# Questions for an Esterase Surface: What Does a Binder Need Here?

One tryptophan gives this site its character. It stands on a helix of the target among arginines and lysines, so a binder here has both a broad aromatic face and a good deal of positive charge to satisfy. The target is an esterase from Bacteroidota, an enzyme of the class that cleaves ester bonds.

Target sequence: MKTRVLLMLFAFFGQIFSSAAQIRVEKEVDYAQEKGKVSNQLNIYYPADTVVKKGVVIFIHGGSWSSGKKETYWWLGRNLARKGLVAVLLNYGLAPDQEYPQMAADCAAAVTWVSKNIVRYGGNPERLFLMGHSAGGHLAELINADPQYLKAAGYQGKIKGMILNDAFGLDMNEYLSKADHDDNYYNFLRTFTENPEIWTKASPLNYVQQIKNPHLIFYGEKTYPAIQIQSERIQKQLTAEQVPSSIYVIKGKKHVGMISQMIFGSNQLYQKILDFVAKN

The binder is a small helical protein of 91 residues.

Starting binder sequence: MSDKDFLDALAKYGLSLDLDDEQLDVVTTVYRFYQVAKKFGMDKKYVDFFERFLKNFDSDNLDTLVEELGEFLDSMPEEDQKIFEEGLKDE

A model of the two together, with the target as the first chain:
């Protein structure tokens, strides 16, 4: 009589070994002198075990320098923390209230705050990685490549590596000089002004000779041509400067899909980030 | 995400207007996934999970709910993930 009893016994043992790390979240942390200024706040996602110090990923959101907020990326913070990293999600001042130099200064102030304070959250201040998507990739690379911003913030460490996810704005002079003068063009001028000399100063690709840290670069197969071209160009220039880098073209992905795919913790980009952090 | 999607979630599940920005994003994301699961006739387990999540949402217990959500999302086959991923995009 009936063979169903045997299957129930095999299912029992699988459950004993399943364990999820507990995640803690610190929200609305002021990284600048003015308290309660939302554009100068960050959130920290971290494993509950703060004894073993961990690599730190500081994420800078996109949104054409004129929109976006850290709260939209709760899943990135959670997913990185569940994988044993400390994740920092920051806000920065947005256009039209701010232009790019203040945005970069905000990001540099956040990095400096993290370097001074992340130990209590289980982060190793000697293993800080900057990550950015789209416009956030521009800001991440700008403060890495142009030393003025981190120097002005009083940062005394070294950024251990860069993680670029479909970064936009690596060469804003090239982009804006060729762009149609549509609504997006004029919106970008709110950030970069009408002066091509400023576009050049704002472009991380003009500072590659000063970059010393490894890069992990992602872009979508179906993303915007400017992102494809300039992602390949920065890797080529890093190689010429003997700076380690890896570049991955993600099949079928468009611009927004390059970050939204990461809402799923099983997404392939997480293992590439973990390997990159472990190697460095 | 539109204000309409948020207001629809509030009306359907009796959620409070005093959610913080992260709680708001969690709720509207799950509601959008619920709508995608219904629209494409996906496995009943998706509709059931997302509906139960919204119905039982408790702002005082967000960390626990987000952990359960994350485990559920991580268990999906890649082809199902792509369907939901497309549902997060605006026009």
């Amino acid at each position: 009589m009936k063979t169903r009893v045997l299957l129930m016994l095999f299912a029992f043992f699988g459950q004993i070994f399943s364990s999820a790390a507990q995640i803690r979240v610190e929200k609305e942390v002021d990284y600048a002198q003015e308290k309660g200024k939302v554009s100068n706040q960050l959130n920290i996602y971290y494993p509950a075990d703060t004894v073993v110090k961990k690599g730190v990923v500081i994420f800078i959101h996109g949104g054409s320098w004129s929109s976006g907020k850290k709260e939209t990326y709760w899943w990135l913070g959670r997913n990185l923390a569940r994988k044993g990293l400390v994740a920092v999600l920051l806000n920065y001042g947005l256009a039209p209230d701010q232009e790019y130099p203040q945005m970069a200064a905000d990001c540099a102030a956040a990095v400096t705050w993290v370097s001074k304070n992340i130990v209590r959250y289980g982060g190793n201040p000697e293993r800080l990685f900057l990550m950015g998507h789209s416009a956030g990739g521009h800001l991440a690379e700008l403060i890495n490549a142009d030393p003025q911003y981190l120097k002005a913030a009083g940062y005394q460490g070294k950024i251990k590596g860069m993680i670029l996810n479909d970064a936009f704005g690596l060469d804003m002079n090239e982009y804006l000089s060729k762009a149609d003068h549509d609504d997006n063009y004029y919106n970008f001028l709110r950030t970069f002004t009408e002066n091509p000399e400023i576009w050049t100063k704002a472009s991380p690709l003009n500072y590659v000779q000063q970059i010393k840290n490894p890069h992990l670069i992602f872009y979508g197969e179906k993303t915007y041509p400017a992102i494809q071209i300039q992602s390949e160009r920065i890797q080529k220039q890093l190689t010429a400067e003997q700076v380690p880098s890896s570049i991955y073209v993600i099949k079928g992905k468009k611009h927004v899909g390059m970050i939204s795919q990461m809402i799923f913790g099983s997404n392939q980009l997480y293992q590439k980030i973990l390997d990159f952090v472990a190697k460095n | 995400m539109s204000d309409k999607d948020f207001l629809d979630a509030l009306a359907k599940y009796g959620l409070s207007l005093d959610l913080d920005d992260e709680q708001l994003d969690v709720v509207t994301t799950v509601y959008r996934f619920y709508q995608v699961a219904k629209k494409f006739g996906m496995d009943k387990k998706y509709v059931d999970f997302f509906e139960r999540f919204l119905k039982n949402f408790d702002s005082d217990n967000l960390d626990t709910l987000v952990e359960e959500l994350g485990e559920f999302l991580d268990s999906m086959p890649e082809e199902d993930q792509k369907i939901f991923e497309e549902g997060l995009k605006d026009e």

The tryptophan is W74 of the target. Around it lie target residues K27, Y45, E71, R78 and R82, and further along the site come K253, I263, F264 and S266. The starting binder lays helix 2 and helix 4 over W74 and reaches the F264 end with helix 5. Structures and outcomes alike are computed, not measured: a calculation judged whether each change helps, harms or preserves binding. Each mutant is compared with the parent, the best design so far.

## 1. E22->M with M76->R

Problem: Binder E22, on helix 2, forms a salt bridge with target K27, hydrogen-bonds to Y45 and packs against E71 and W74. Binder M76, in the loop after helix 4, only grazes F264. State whether replacing them with methionine and arginine is favourable or unfavourable for binding.

Solution: Strongly unfavourable, by prediction. The model finds no reliable placement for the mutant, so there are no new contacts to read. A likely factor is that methionine has no charge to offer K27, though the pair was tested together and the blame can't be divided. The parent stays.

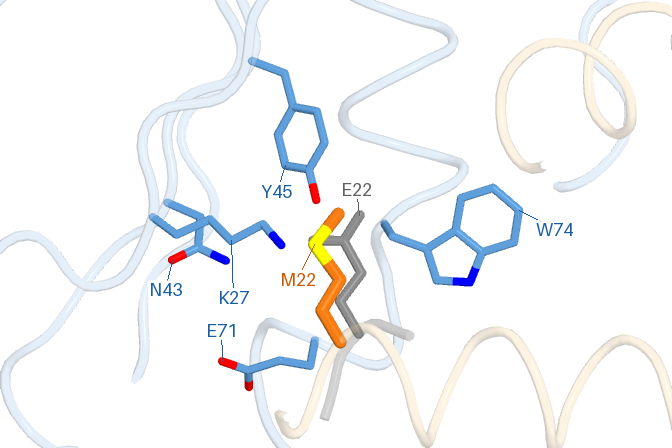
Binder E22->M in close-up, old side chain gray and new one orange, with target K27, N43, Y45, E71 and W74 in blue. The close-ups each come from a single predicted structure, whose polar contacts are dashed; a bond that most other predictions lack is treated as absent in the text.

## 2. D25->E, E67->I and L88->M

Problem: Binder D25, on helix 2, packs on target T72 and W74 and hydrogen-bonds to W74. E67, on helix 4, forms salt bridges with R78 and R82. L88, on helix 5, packs on I263. Should this triple replacement be avoided?

Solution: Yes; predicted binding drops sharply, and again no trustworthy pose emerges. Isoleucine at 67 can't pair with two arginines, which may contribute, but the three replacements aren't separated. The parent is unchanged.

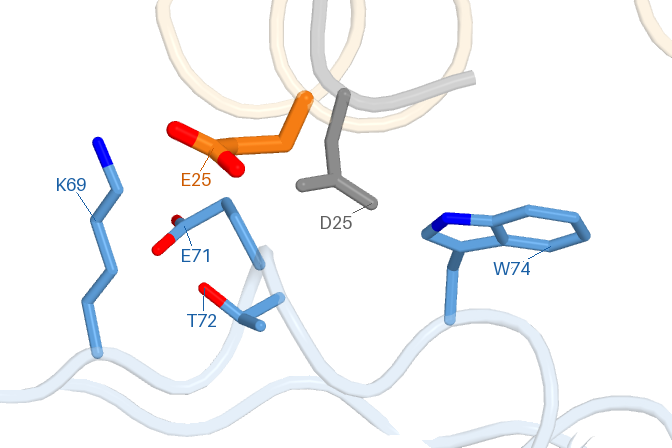
Binder D25->E laid onto the earlier design's pose, with target K69, E71, T72 and W74.

## 3. P77->K

Problem: Binder P77 sits in the loop between helices 4 and 5 and has no steady contact with the target. How does a lysine here look for binding?

Solution: Very poor; binding is predicted to deteriorate greatly, with no dependable pose. Lost contacts can't explain this, since there were none to lose. Proline is unusually rigid, so the loop may depend on it for its shape, but that is only an inference. The parent stands.

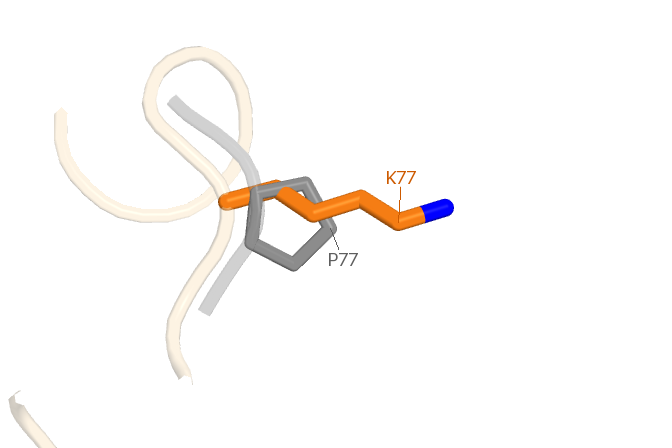
Binder P77->K laid onto the earlier design's pose, where no target residue is close enough to be drawn.

## 4. D25->S, S59->V and E67->D

Problem: Position 25 returns, still an aspartate touching target T72 and W74. E67 still bridges R78 and R82, while S59, in the loop before helix 4, touches nothing steadily. Would these three replacements likely compromise the hold of the binder on the target?

Solution: Unlikely; the hold is predicted to tighten, a plain improvement. S25 hydrogen-bonds to W74 and to the backbone of E71, D67 keeps a salt bridge with R82 alone, and V59 remains idle. Elsewhere D20 pairs with K27 and E22 with R78, while D21 loses K69 and D74 loses R78. Serine may suit this spot because it brings no negative charge near acidic E71, but the three share the credit. This mutant becomes the parent.

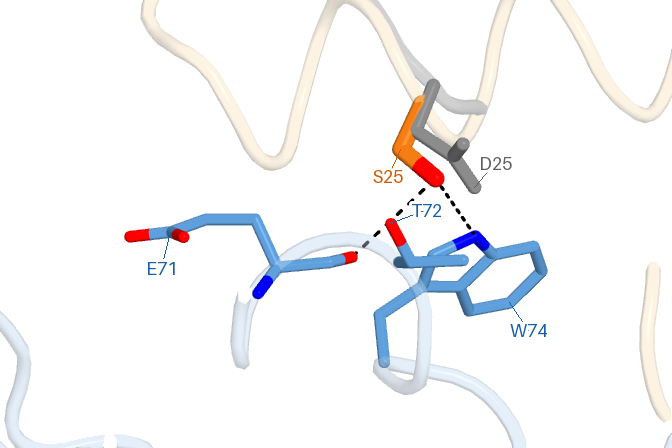
Binder D25->S in close-up, with target E71, T72 and W74.

## 5. L73->Y

Problem: Binder L73, on helix 4, packs on target F264. State whether a tyrosine here is favourable or unfavourable for binding.

Solution: Strongly unfavourable, the prediction says, and the mutant has no reliable pose. This replacement stands alone, so the loss belongs to it. Tyrosine is larger than leucine and carries a polar hydroxyl, and either could sit badly beside F264. The parent is kept.

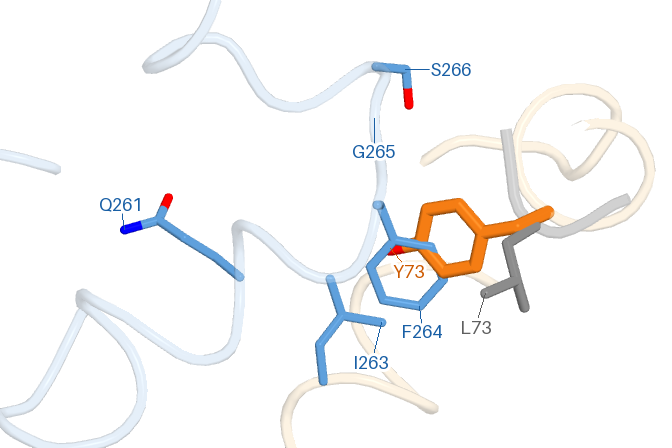
Binder L73->Y laid onto the earlier design's pose, with target Q261, I263, F264, G265 and S266.

## 6. D63->W

Problem: Binder D63, near the start of helix 4, forms a salt bridge with target R78. Should a tryptophan here be avoided?

Solution: Not necessarily; it is predicted to be neutral. W63 packs on V25, Y45 and R78. Nearby, E22 gives up its salt bridge with R78 and its packing on K27, while D67 takes up R78 and D21 regains K69. The likely reading is a trade, with aromatic packing standing in for charge. With no gain, the parent remains.

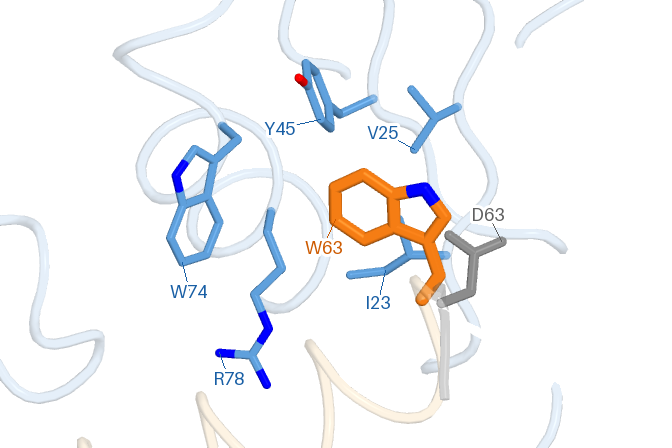
Binder D63->W in close-up, with target I23, V25, Y45, W74 and R78.

## 7. D20->N with E22->K

Problem: In the parent, binder D20, in the loop before helix 2, forms a salt bridge with target K27. E22 bridges K27 and R78, hydrogen-bonds to Y45 and packs on K27, Y45, E71 and W74. How does the move to asparagine and lysine look for binding?

Solution: Very poor; binding is predicted to fall steeply, with no confident placement. Two acids leave a basic patch and a lysine arrives, so repulsion from K27 and R78 is a reasonable suspicion. Which replacement matters more is unknown. The parent holds.

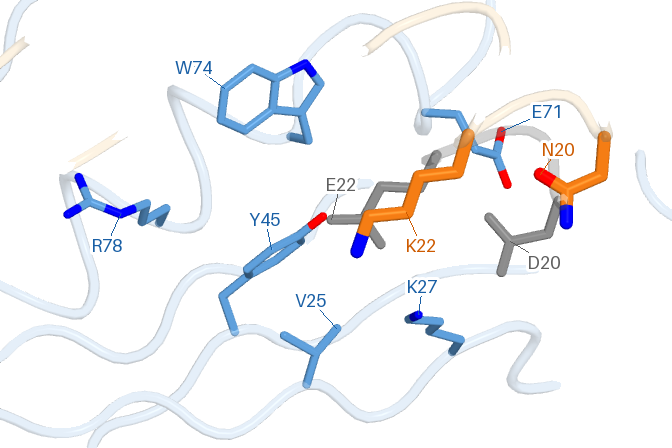
Binder E22->K and D20->N in close-up, with target V25, K27, Y45, E71, W74 and R78.

## 8. G70->L

Problem: Binder G70, on helix 4, has no side chain and no steady contact with the target. Would leucine likely compromise the hold of the binder on the target?

Solution: Unlikely; the hold is predicted to tighten, again plainly. L70 packs on W74, R78 and R82. D74 gains a salt bridge with R82 as D67 loses its own. The probable reason is simple: a greasy side chain now covers part of the tryptophan that glycine left bare. As the only replacement, it earns the credit, and this mutant is the new parent.

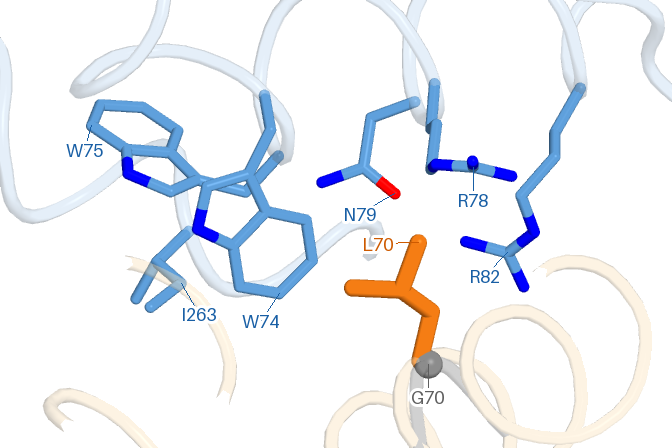
Binder G70->L in close-up, with target W74, W75, R78, N79, R82 and I263.

## 9. V66->I with F84->Y

Problem: Binder V66, on helix 4, packs on target W74 and R78. F84, on helix 5, just brushes F264. State whether isoleucine and tyrosine are favourable or unfavourable for binding.

Solution: Neither; the pair looks neutral in the prediction. I66 packs on the same two residues and Y84 still only brushes F264, while M76 now packs there too. Isoleucine is close to valine in size and character, which probably explains how little changes. The parent stays.

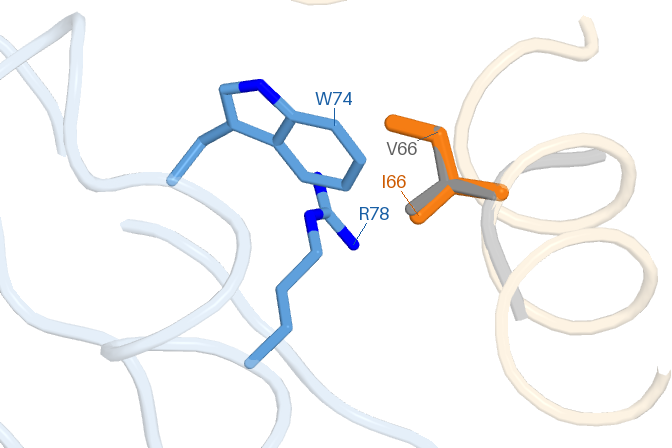
Binder V66->I in close-up, with target W74 and R78.

## 10. D20->F, D67->E and Q81->T

Problem: Binder D20 pairs with target K27, D67 now makes only slight contact with R78, and Q81, on helix 5, packs on F264 and hydrogen-bonds to S266. Should this triple replacement be avoided?

Solution: Yes; predicted binding drops heavily. F20 finds no steady partner, E67 merely skims I23, and T81 keeps F264 but not the hydrogen bond to S266. The loss of polar partners at K27 and S266 is the likely trouble, though the shares can't be assigned. The parent is retained.

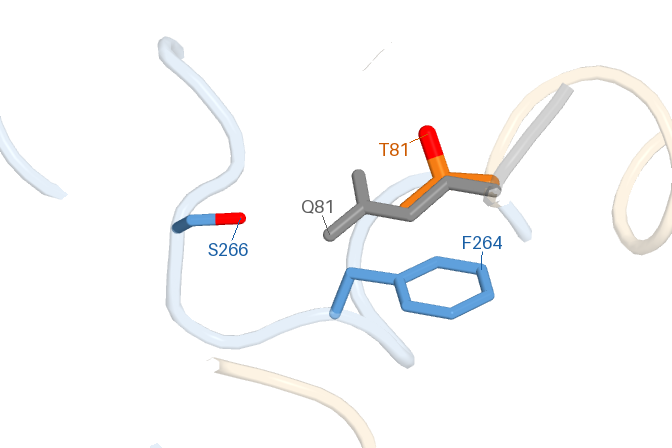
Binder Q81->T in close-up, with target F264 and S266.

## 11. D63->Y

Problem: Binder D63 holds target R78 by a salt bridge. How does tyrosine at this position look for binding?

Solution: Unremarkable, with predicted binding about unchanged. Y63 packs on V25 and R78. As with tryptophan here, aromatic packing probably makes up for the lost charge pair. The parent is not displaced.

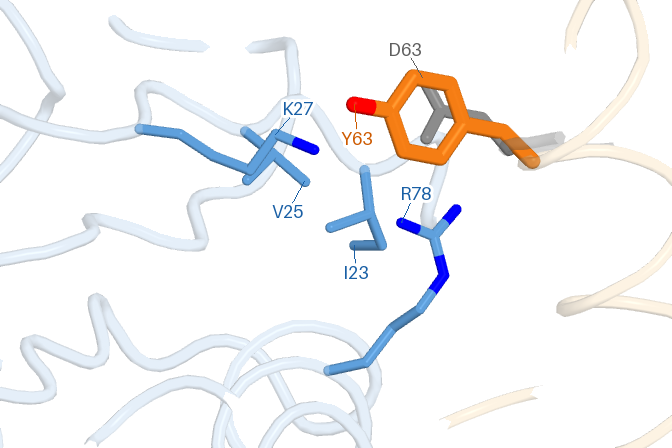
Binder D63->Y in close-up, with target I23, V25, K27 and R78.

## 12. L62->F with E91->M

Problem: Binder L62, on helix 4, and E91, the last residue of the chain, both lack steady contact with the target. Would phenylalanine and methionine likely compromise the hold of the binder on the target?

Solution: Unlikely; a plain tightening is predicted. Yet F62 makes only faint contact with K27 and R78, M91 touches nothing, and E22 no longer packs on E71. These contacts don't explain the gain, and the two replacements can't be told apart. The mutant becomes the parent.

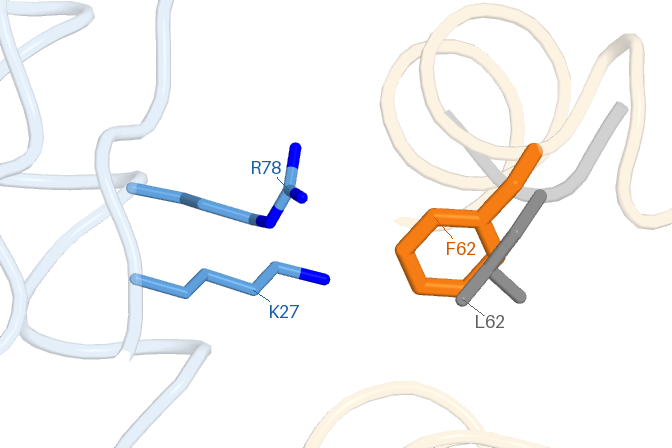
Binder L62->F in close-up, with target K27 and R78.

## 13. L73->F with E85->K

Problem: Binder L73 packs on target F264. E85, on helix 5, forms a salt bridge with K253 and packs on Q261. State whether phenylalanine and lysine are favourable or unfavourable for binding.

Solution: Strongly unfavourable, as predicted, with no reliable pose. K85 would set one positive charge near another at K253, a likely source of harm, but F73 came along and may share it. The parent remains.

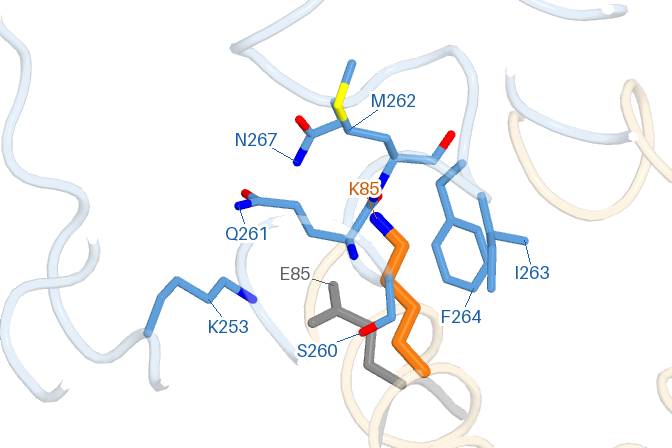
Binder E85->K laid onto the earlier design's pose, with target K253, S260, Q261, M262, I263, F264 and N267.

## 14. L73->M, D80->L and Q81->E

Problem: Binder L73 packs on target F264, D80 on helix 5 has no steady contact, and Q81 packs on F264 and hydrogen-bonds to S266. Should these replacements be avoided?

Solution: Yes; predicted binding drops, plainly though not drastically. Oddly, the contacts look healthy: M73 packs on I263 and F264, E81 keeps both of its predecessor's contacts, and E85 adds packing and a hydrogen bond at S260. L80 stays idle. Nothing here accounts for the loss. The parent is kept.

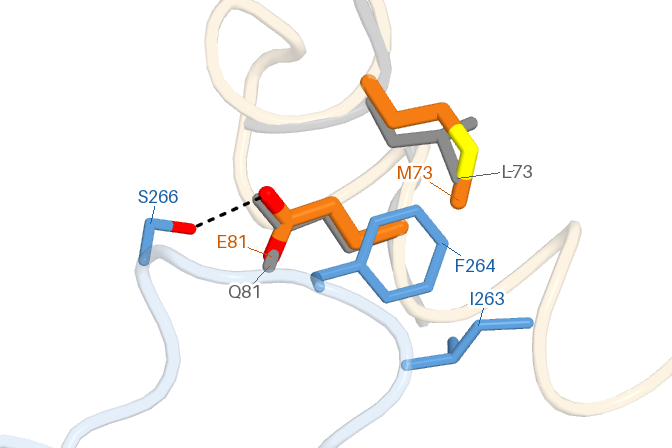
Binder Q81->E and L73->M in close-up, with target I263, F264 and S266.

## 15. E22->R with L69->V

Problem: Binder E22 bridges target K27 and R78, hydrogen-bonds to Y45 and packs on K27, Y45 and W74. L69, on helix 4, touches W74 only lightly. How do arginine and valine look for binding?

Solution: Poor; binding is predicted to deteriorate plainly. The binder shifts on the target. R22 packs on V25 and Y45 but lies near R78, and V69 has no steady contact. S25 now packs on E71, T29 hydrogen-bonds to W74 and D63 packs on R78, without rescuing the result. Like charges at R22 and R78 are the probable problem, with V69's part unknown. The parent stays.

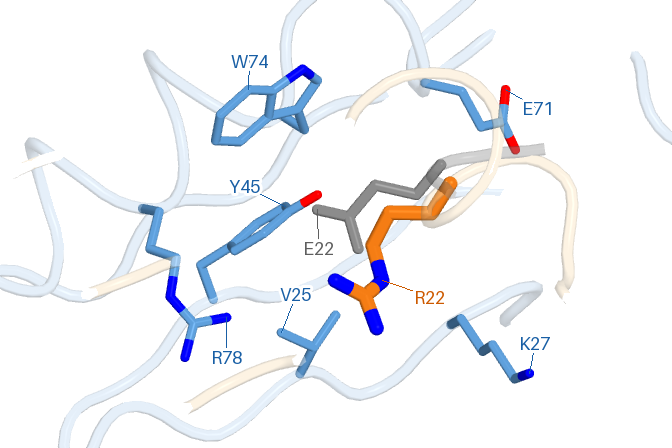
Binder E22->R in close-up, with target V25, K27, Y45, E71, W74 and R78.

## 16. Q81->W

Problem: Binder Q81 packs on target F264 and hydrogen-bonds to S266. Would tryptophan likely compromise the hold of the binder on the target?

Solution: Yes, severely, according to the prediction. W81 still packs on F264, but the hydrogen bond to S266 is gone and the whole pose shifts. Tryptophan's bulk probably forces that shift. The parent is not replaced.

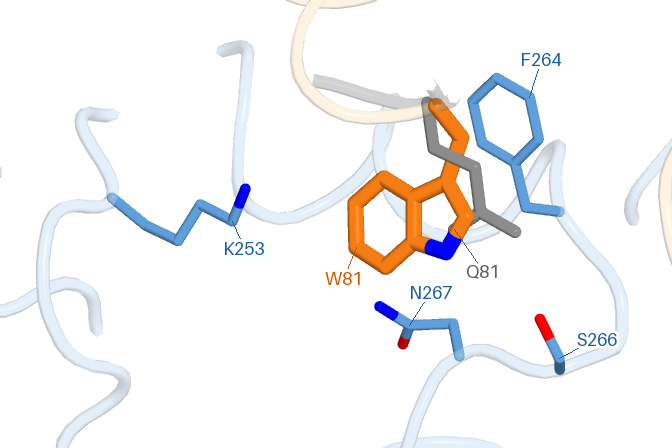
Binder Q81->W in close-up, with target K253, F264, S266 and N267.

## The design that stands

The best design is the mutant from problem 12. It carries D25->S, S59->V, L62->F, E67->D, G70->L and E91->M, and its predicted binding is far better than the starting binder's.

Final binder sequence: MSDKDFLDALAKYGLSLDLDDEQLSVVTTVYRFYQVAKKFGMDKKYVDFFERFLKNFDVDNFDTLVDELLEFLDSMPEEDQKIFEEGLKDM

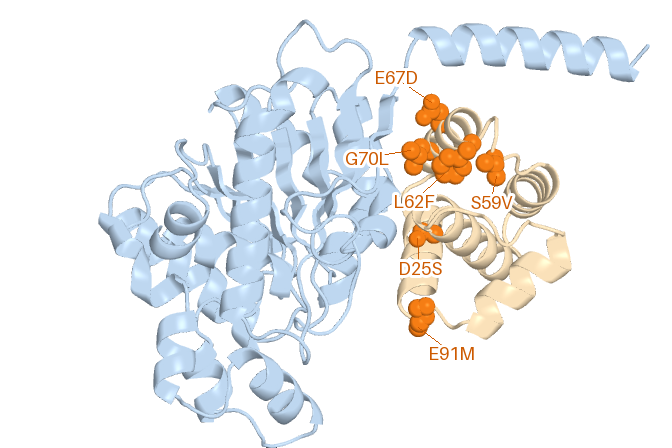
The whole final complex, target pale blue and binder pale orange, with the side chains that differ from the start as orange spheres.

## What this target wants from a binder

The predictions favor a greasy surface over target W74. Leucine at binder position 70 is the clearest lesson, since it improves the design alone. V66 packs beside it, and isoleucine there seems tolerable.

Around that surface, the target's basic residues call for acids. E22 serves K27 and R78, and methionine, lysine and arginine all lose there, though always with a partner replacement. D20 facing K27 and E85 facing K253 follow the same logic, with the same doubt. Position 63 is more forgiving: aspartate, tryptophan and tyrosine score alike. Near E71, serine at 25 belongs to a winning trio and glutamate to a losing one. At 67, aspartate shares that win, while isoleucine and glutamate appear only in losing sets.

At the F264 end, leucine suits position 73: tyrosine fails alone, and phenylalanine and methionine fail in company. Glutamine suits 81, where tryptophan alone is very harmful. P77 is best left in place despite touching nothing.

What to avoid, then, is added positive charge facing K27, R78 or K253, and extra bulk at 73 or 81.